# Tuning a minibinder against a 1,4-beta-D-glucanase-like protein

The target is a 1,4-beta-D-glucanase-like protein from Pentapetalae.

Target sequence: MGTSEKIVYTFIVIYLMLMIMSRTEKSAAERRFSSEELPQVQIKAFEDTKPVLEALRSHSTSAIGVAGFCYGGKVAVELAKCGLVQAGVLLHPSFVTEDDMKEVNVPLAILGAENDHVSCPPKLVKRFKEILTARKIPNFTKIFPGVAHGWTLRYNLTDTKAVKAAEKAHLDMLHWFIKYVR

Starting binder: MKNKVTVRNEKLSSGLPVAGYTINFKGREVIILLVKDNEEDKEIGERIAKNILRLLEEEEKKQ

Backbone model:
Amino acid sequence: MGTSEKIVYTFIVIYLMLMIMSRTEKSAAERRFSSEELPQVQIKAFEDTKPVLEALRSHSTSAIGVAGFCYGGKVAVELAKCGLVQAGVLLHPSFVTEDDMKEVNVPLAILGAENDHVSCPPKLVKRFKEILTARKIPNFTKIFPGVAHGWTLRYNLTDTKAVKAAEKAHLDMLHWFIKYVR
Amino acid sequence: MKNKVTVRNEKLSSGLPVAGYTINFKGREVIILLVKDNEEDKEIGERIAKNILRLLEEEEKKQ
């Protein structure tokens, strides 16, 4: 009974950056913004989350989880460093580094794709797990077989395997929040 | 209070081209912010929000 009774307290700020996988393997942010502009986009995206977090807390909510997809993974991991959220989930993140893992201070799940060769390849996910574990940060990593960067957002609705893989990631994310956003 | 997904057409201070969605589930809010390129991206965001609401409802039933 215990875990499912906590689902009511999960507020999730999900920052999605969509990537068109069929043509460029670049996120929406990478297609719109130069490498010189992307750091400023990150700052702006991070600053946009603060009023949302303040609004959530004004509703007497004491625990907030954050999930980040693609580029939103960078925003989520930055929130996970600074005490504004109680848990994080990164789904096929972009621009998240080993140095970020050295500074995360909350439970963090990382859901990656077997066929992500650029943004968050399996070797990088394994490095993230090693760093978080050495720092004694509760963590969960999973590499989903047969899928690519963005599988949780851009999938063929008539492809039953693709739908199931995307929804499994969404469910793993929710289970993480049920466990740690209390 | 009713479980629902609400589309938010808010201007955020950053100037990023953002679409927002709020999932109301048992009086709690799940907020999705999407940097969008086009109207197809809005449809994806809305679908994901509705799927998350459905999954939350299914998890509650497993109690």

Every structure and binding outcome here is a computational prediction, and none comes from an experiment.

## 1. What does R28M+I32W+L56Y do?

The combination is predicted to be neutral, so the starting binder remains the template, the design that mutations are made on. In the binder's third strand, Met28 trades target Tyr9 for Lys6 and Val8. Trp32 leaves target Ile14 for Val52, Ala55 and Leu56, pairing its backbone with Phe11 and Val13. On the binder's helix, Tyr56 keeps target Leu174 and swaps Ile7 for Tyr9.

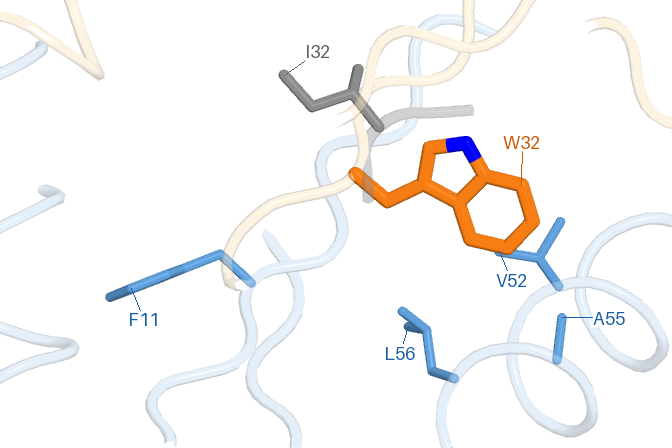
I32W near target Phe11, Val52, Ala55 and Leu56, with the old side chain overlaid in gray, the new one in orange and target residues in blue. Only one of the repeated predictions is pictured each time, with dashes for its possible hydrogen bonds; the text follows the consensus of the predictions, so the two can differ.

## 2. How does D41Y fare in the helix?

Predicted affinity holds steady with D41Y, and the template stays. Binder Asp41 touches target Leu18 and forms a salt bridge with Arg154, whereas tyrosine meets Tyr15 and Met17 in a shifted pose. The new packing may offset the lost charge pair.

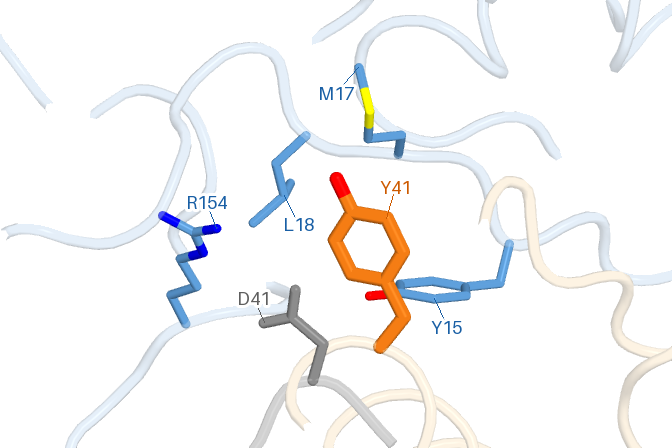
D41Y with target Tyr15, Met17, Leu18 and Arg154.

## 3. What happens when L16A trims a loop residue?

By the model, L16A makes little difference and is not kept. Binder Leu16 rests against target Phe33, Lys44 and Ala45, while alanine finds no lasting partner. That packing appears dispensable here.

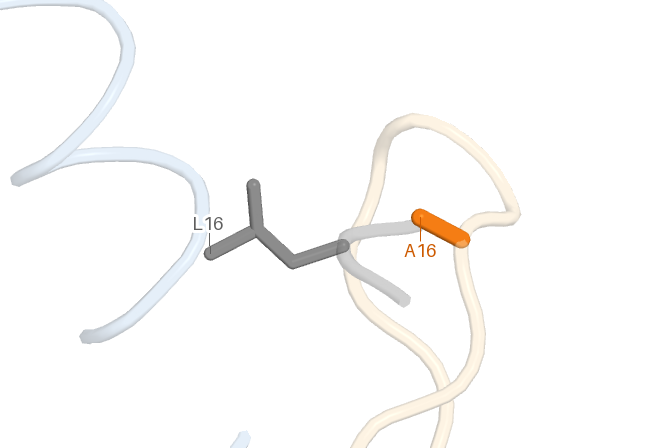
L16A, with the old binder overlaid on the new pose and no target residue near enough to draw.

## 4. How does the strand respond to I31Y?

The I31Y variant is about as likely to bind as the template, by the model, and is set aside. Tyrosine retains isoleucine's contact with target Leu56 but loses the backbone hydrogen bonds to Ile12 and Ile14. New packing farther along the strand, including binder Leu34 against target Tyr15, may compensate.

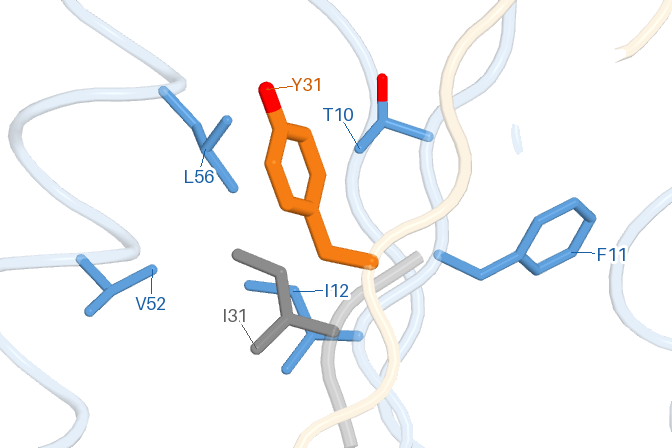
I31Y beside target Phe11, Ile12, Val52 and Leu56.

## 5. What follows when D37M removes a charge?

D37M leaves predicted affinity essentially unchanged, and the template stands. In a binder loop, Asp37 touches target Ala28 and forms a salt bridge with Arg31. Methionine makes no stable contact, which suggests that this charge pair contributes little.

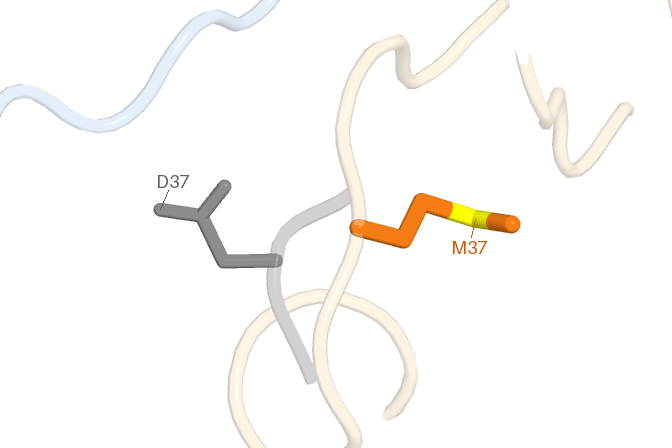
D37M, with the old binder overlaid on the new pose and no target residue within drawing range.

## 6. What does the ring of I52Y change?

I52Y is predicted to be beneficial, and this variant becomes the template. On the binder's helix, Ile52 touches only target Met173. Tyrosine also reaches Leu174 and His170, hydrogen-bonding to the histidine. A broad ring with a polar tip plausibly suits this mixed surface, although the pose also moves and binder Ser13 gains a hydrogen bond to target Asp48.

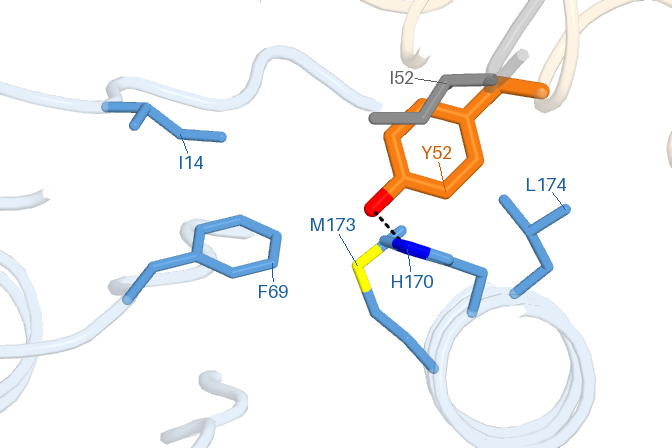
I52Y among target Phe69, His170, Met173 and Leu174.

## 7. How does L12N affect the loop?

Predicted affinity falls sharply with L12N, so leucine stays. Both side chains touch target Asp48, but with asparagine, binder Ser14 loses its backbone and side-chain hydrogen bonds to that aspartate. Leucine may hold the loop in a shape that lets those bonds form.

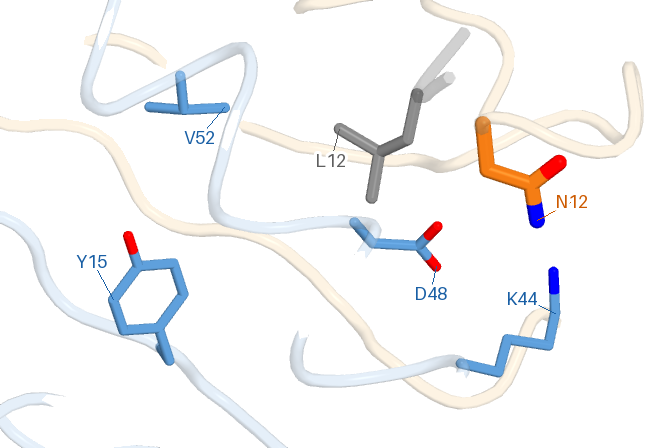
L12N near target Tyr15, Lys44, Asp48 and Val52.

## 8. What comes of E29Q+I48K+L56G?

This trio is predicted to be strongly deleterious and is dropped. On the binder's strand, Gln29 loses glutamate's hydrogen bond to target His59. On the helix, Gly56 gives up leucine's contact with target Leu174, while Lys48 puts a charge beside target Phe69 and Leu153 and hydrogen-bonds to His170. Lost packing, a partly buried charge or glycine's tendency to loosen helices could each contribute.

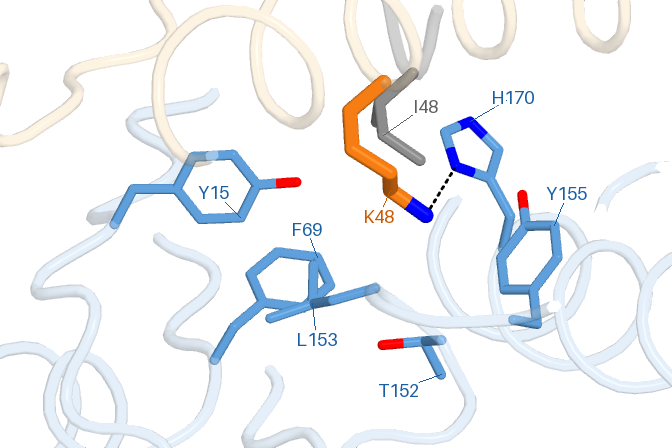
I48K in the triple variant, with target Phe69, Leu153, Tyr155 and His170.

## 9. What is the effect of R47V?

By the model, R47V makes binding less likely, and arginine is retained. From the binder's helix, Arg47 hydrogen-bonds to target Tyr155 and the backbone of Leu153, while lying against Tyr155 and Leu157. Valine only grazes the latter pair, probably because it lacks both the reach and the polar end.

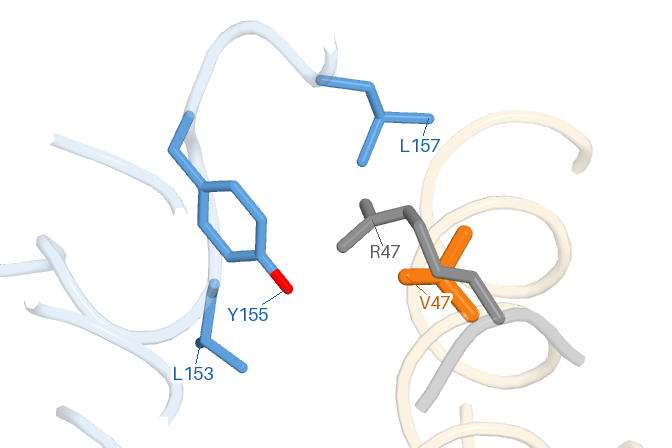
R47V facing target Leu153, Tyr155 and Leu157.

## 10. How does I48K behave alone?

Alone, I48K lowers predicted affinity steeply and is discarded. Binder Ile48 sits against target Leu153 and His170, whereas lysine merely brushes Thr152 and Leu153. The binder shifts, and its Glu40 loses a salt bridge to target Arg154. This site seems to favor a nonpolar side chain, and lysine could be enough to explain variant 8.

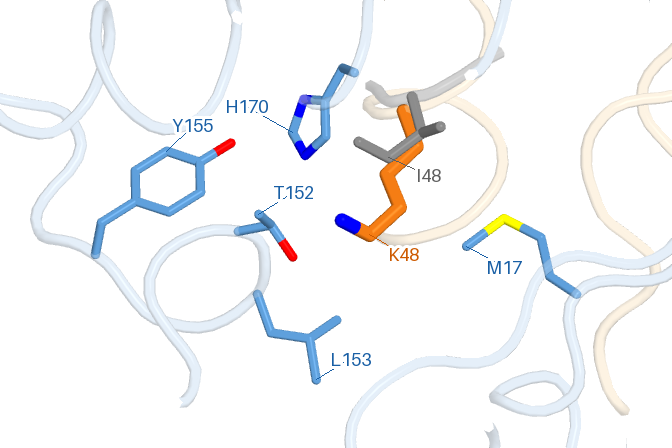
I48K alone, with target Thr152, Leu153, Tyr155 and His170.

## 11. What does L34Y do in the strand?

Predicted affinity rises with L34Y, which joins I52Y in the template. Tyrosine touches target Val52, just as leucine does. The pose shifts, but the contacts offer no clear explanation for the gain.

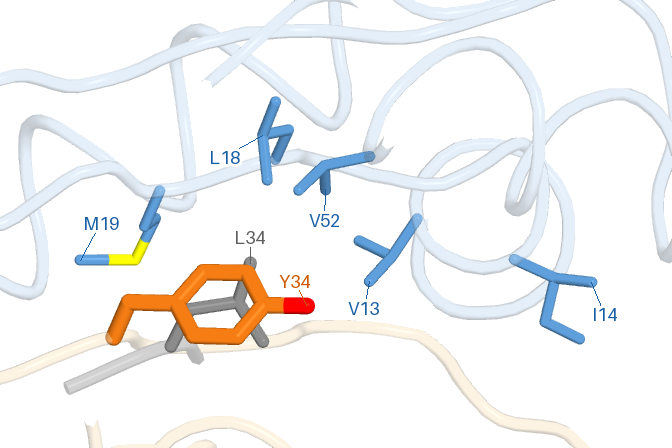
L34Y near target Val13, Ile14, Leu18 and Val52.

## 12. Where does G45I+N51Y+K61A lead?

The model makes this variant much less likely to bind, so it is not carried forward. Binder helix positions 45 and 61 have no persistent target contact before or after. Binder Asn51 only skims target Tyr155 and Glu167, while Tyr51 lies against Glu167 and His170 and bonds to the Glu167 backbone. Meanwhile, binder Ser13 and Ser14 lose hydrogen bonds to target Asp48. That loss may outweigh the new contacts, but no single mutation can be blamed.

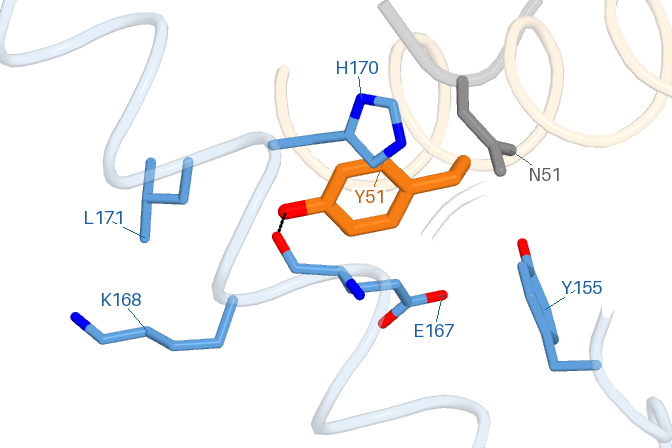
N51Y beside target Tyr155, Glu167, His170 and Leu171.

## 13. What happens when Y34F removes a hydroxyl?

Y34F is predicted to be deleterious, and tyrosine stays. Phenylalanine keeps target Val52, adds Val13 and Tyr15, and pairs its backbone with Ile14 and Leu16. In the shifted pose, however, binder Arg47 loses its hydrogen bond to target Tyr155 and its contact with Leu157, and binder Ile48 leaves target His170. The cost may therefore lie along the helix.

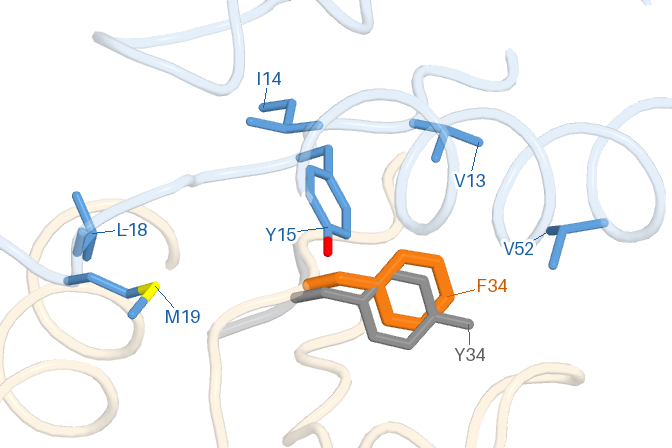
Y34F among target Val13, Ile14, Tyr15 and Val52.

## 14. How does the charge of I32R play out?

I32R is predicted to be neutral, leaving the template as it is. Binder Ile32 touches target Leu56, while Arg32 instead pairs its backbone with target Ile12 and Ile14. Binder Tyr52 also slips off target Leu174, so gains and losses may cancel.

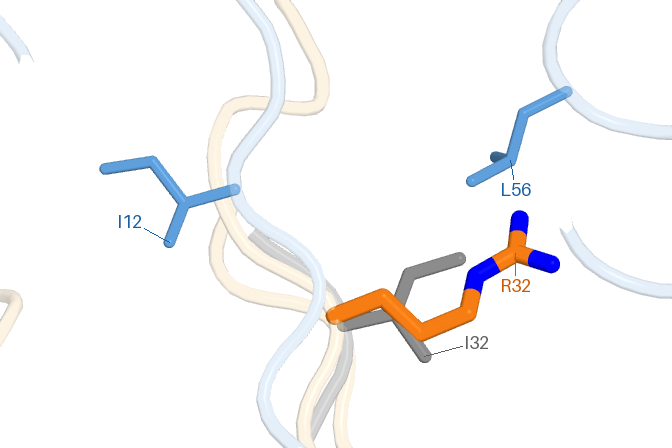
I32R with target Ile12 and Leu56.

## 15. What does K61W do near the helix end?

With K61W, predicted affinity falls, so lysine remains. Neither side chain engages the target steadily. The pose moves and binder Arg47 stops resting against target Tyr155, but the contacts do not show why.

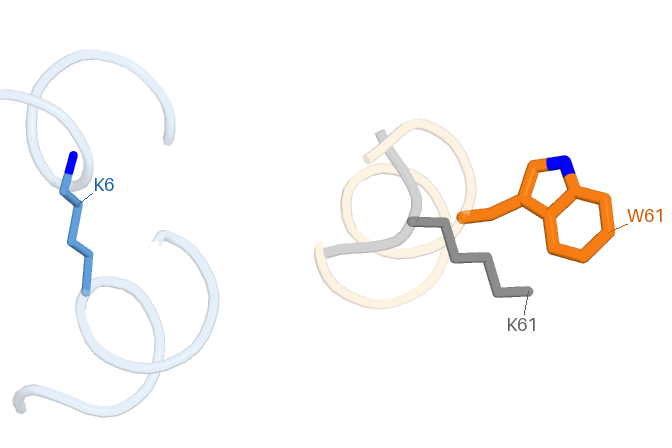
K61W near target Lys6.

## 16. How does I32R+I48L+Y52I compare?

Together these mutations are predicted to be beneficial, and all are adopted. Binder Arg32 keeps target Leu56, adds Phe11 and pairs its backbone with Ile12 and Ile14. Binder Leu48 retains target His170 and gains Phe69. Restoring binder Ile52 gives up target His170 but preserves Met173 and Leu174. Since I32R alone is predicted to be neutral, the gain probably involves the helix mutations, perhaps acting with it.

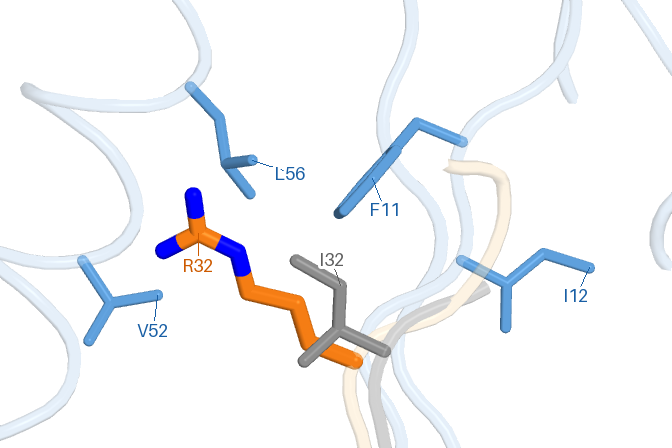
I32R in the triple variant, with target Phe11, Ile12, Val52 and Leu56.

## What does this target want from a binder?

The best design is variant 16, which carries I32R+L34Y+I48L relative to the start. Its predicted affinity is far higher than the starting binder's, and its interface is modelled with confidence.

Final binder: MKNKVTVRNEKLSSGLPVAGYTINFKGREVIRLYVKDNEEDKEIGERLAKNILRLLEEEEKKQ

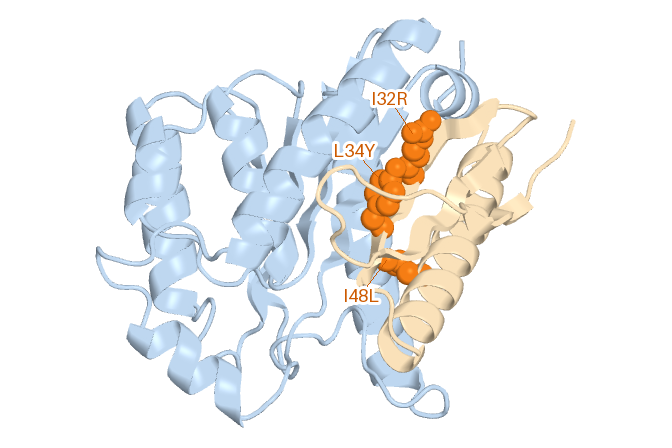
The final complex, with the target in pale blue, the binder in pale orange and side chains that differ from the start as orange spheres.

The predictions favor a binder strand that pairs with the target's, through the backbones of binder Val30, Arg32 and Tyr34 and target Ile12, Ile14 and Leu16. Binder positions 31 and 32 tolerate varied side chains, while position 34 prefers tyrosine to leucine or phenylalanine.

Along the binder's helix, they favor a long hydrogen-bond donor, Arg47, beside target Leu153, and a nonpolar residue at 48 near target Phe69 and His170. Binder positions 52, 55 and 56 supply hydrophobic packing around target Leu174. The choice at 52 may depend on context, as tyrosine helps alone but the best design has isoleucine. In the binder's loop, Leu12 is favored, apparently supporting the hydrogen bonds from Ser14 to target Asp48.

Binder Leu16, Asp37 and Asp41 can each be replaced at little predicted cost in the starting design. The predictions argue against asparagine at 12, valine at 47, lysine at 48, tryptophan at 61 and the combination G45I+N51Y+K61A. Overall, they favor keeping loop, strand and helix engaged together over adding contacts at any one residue.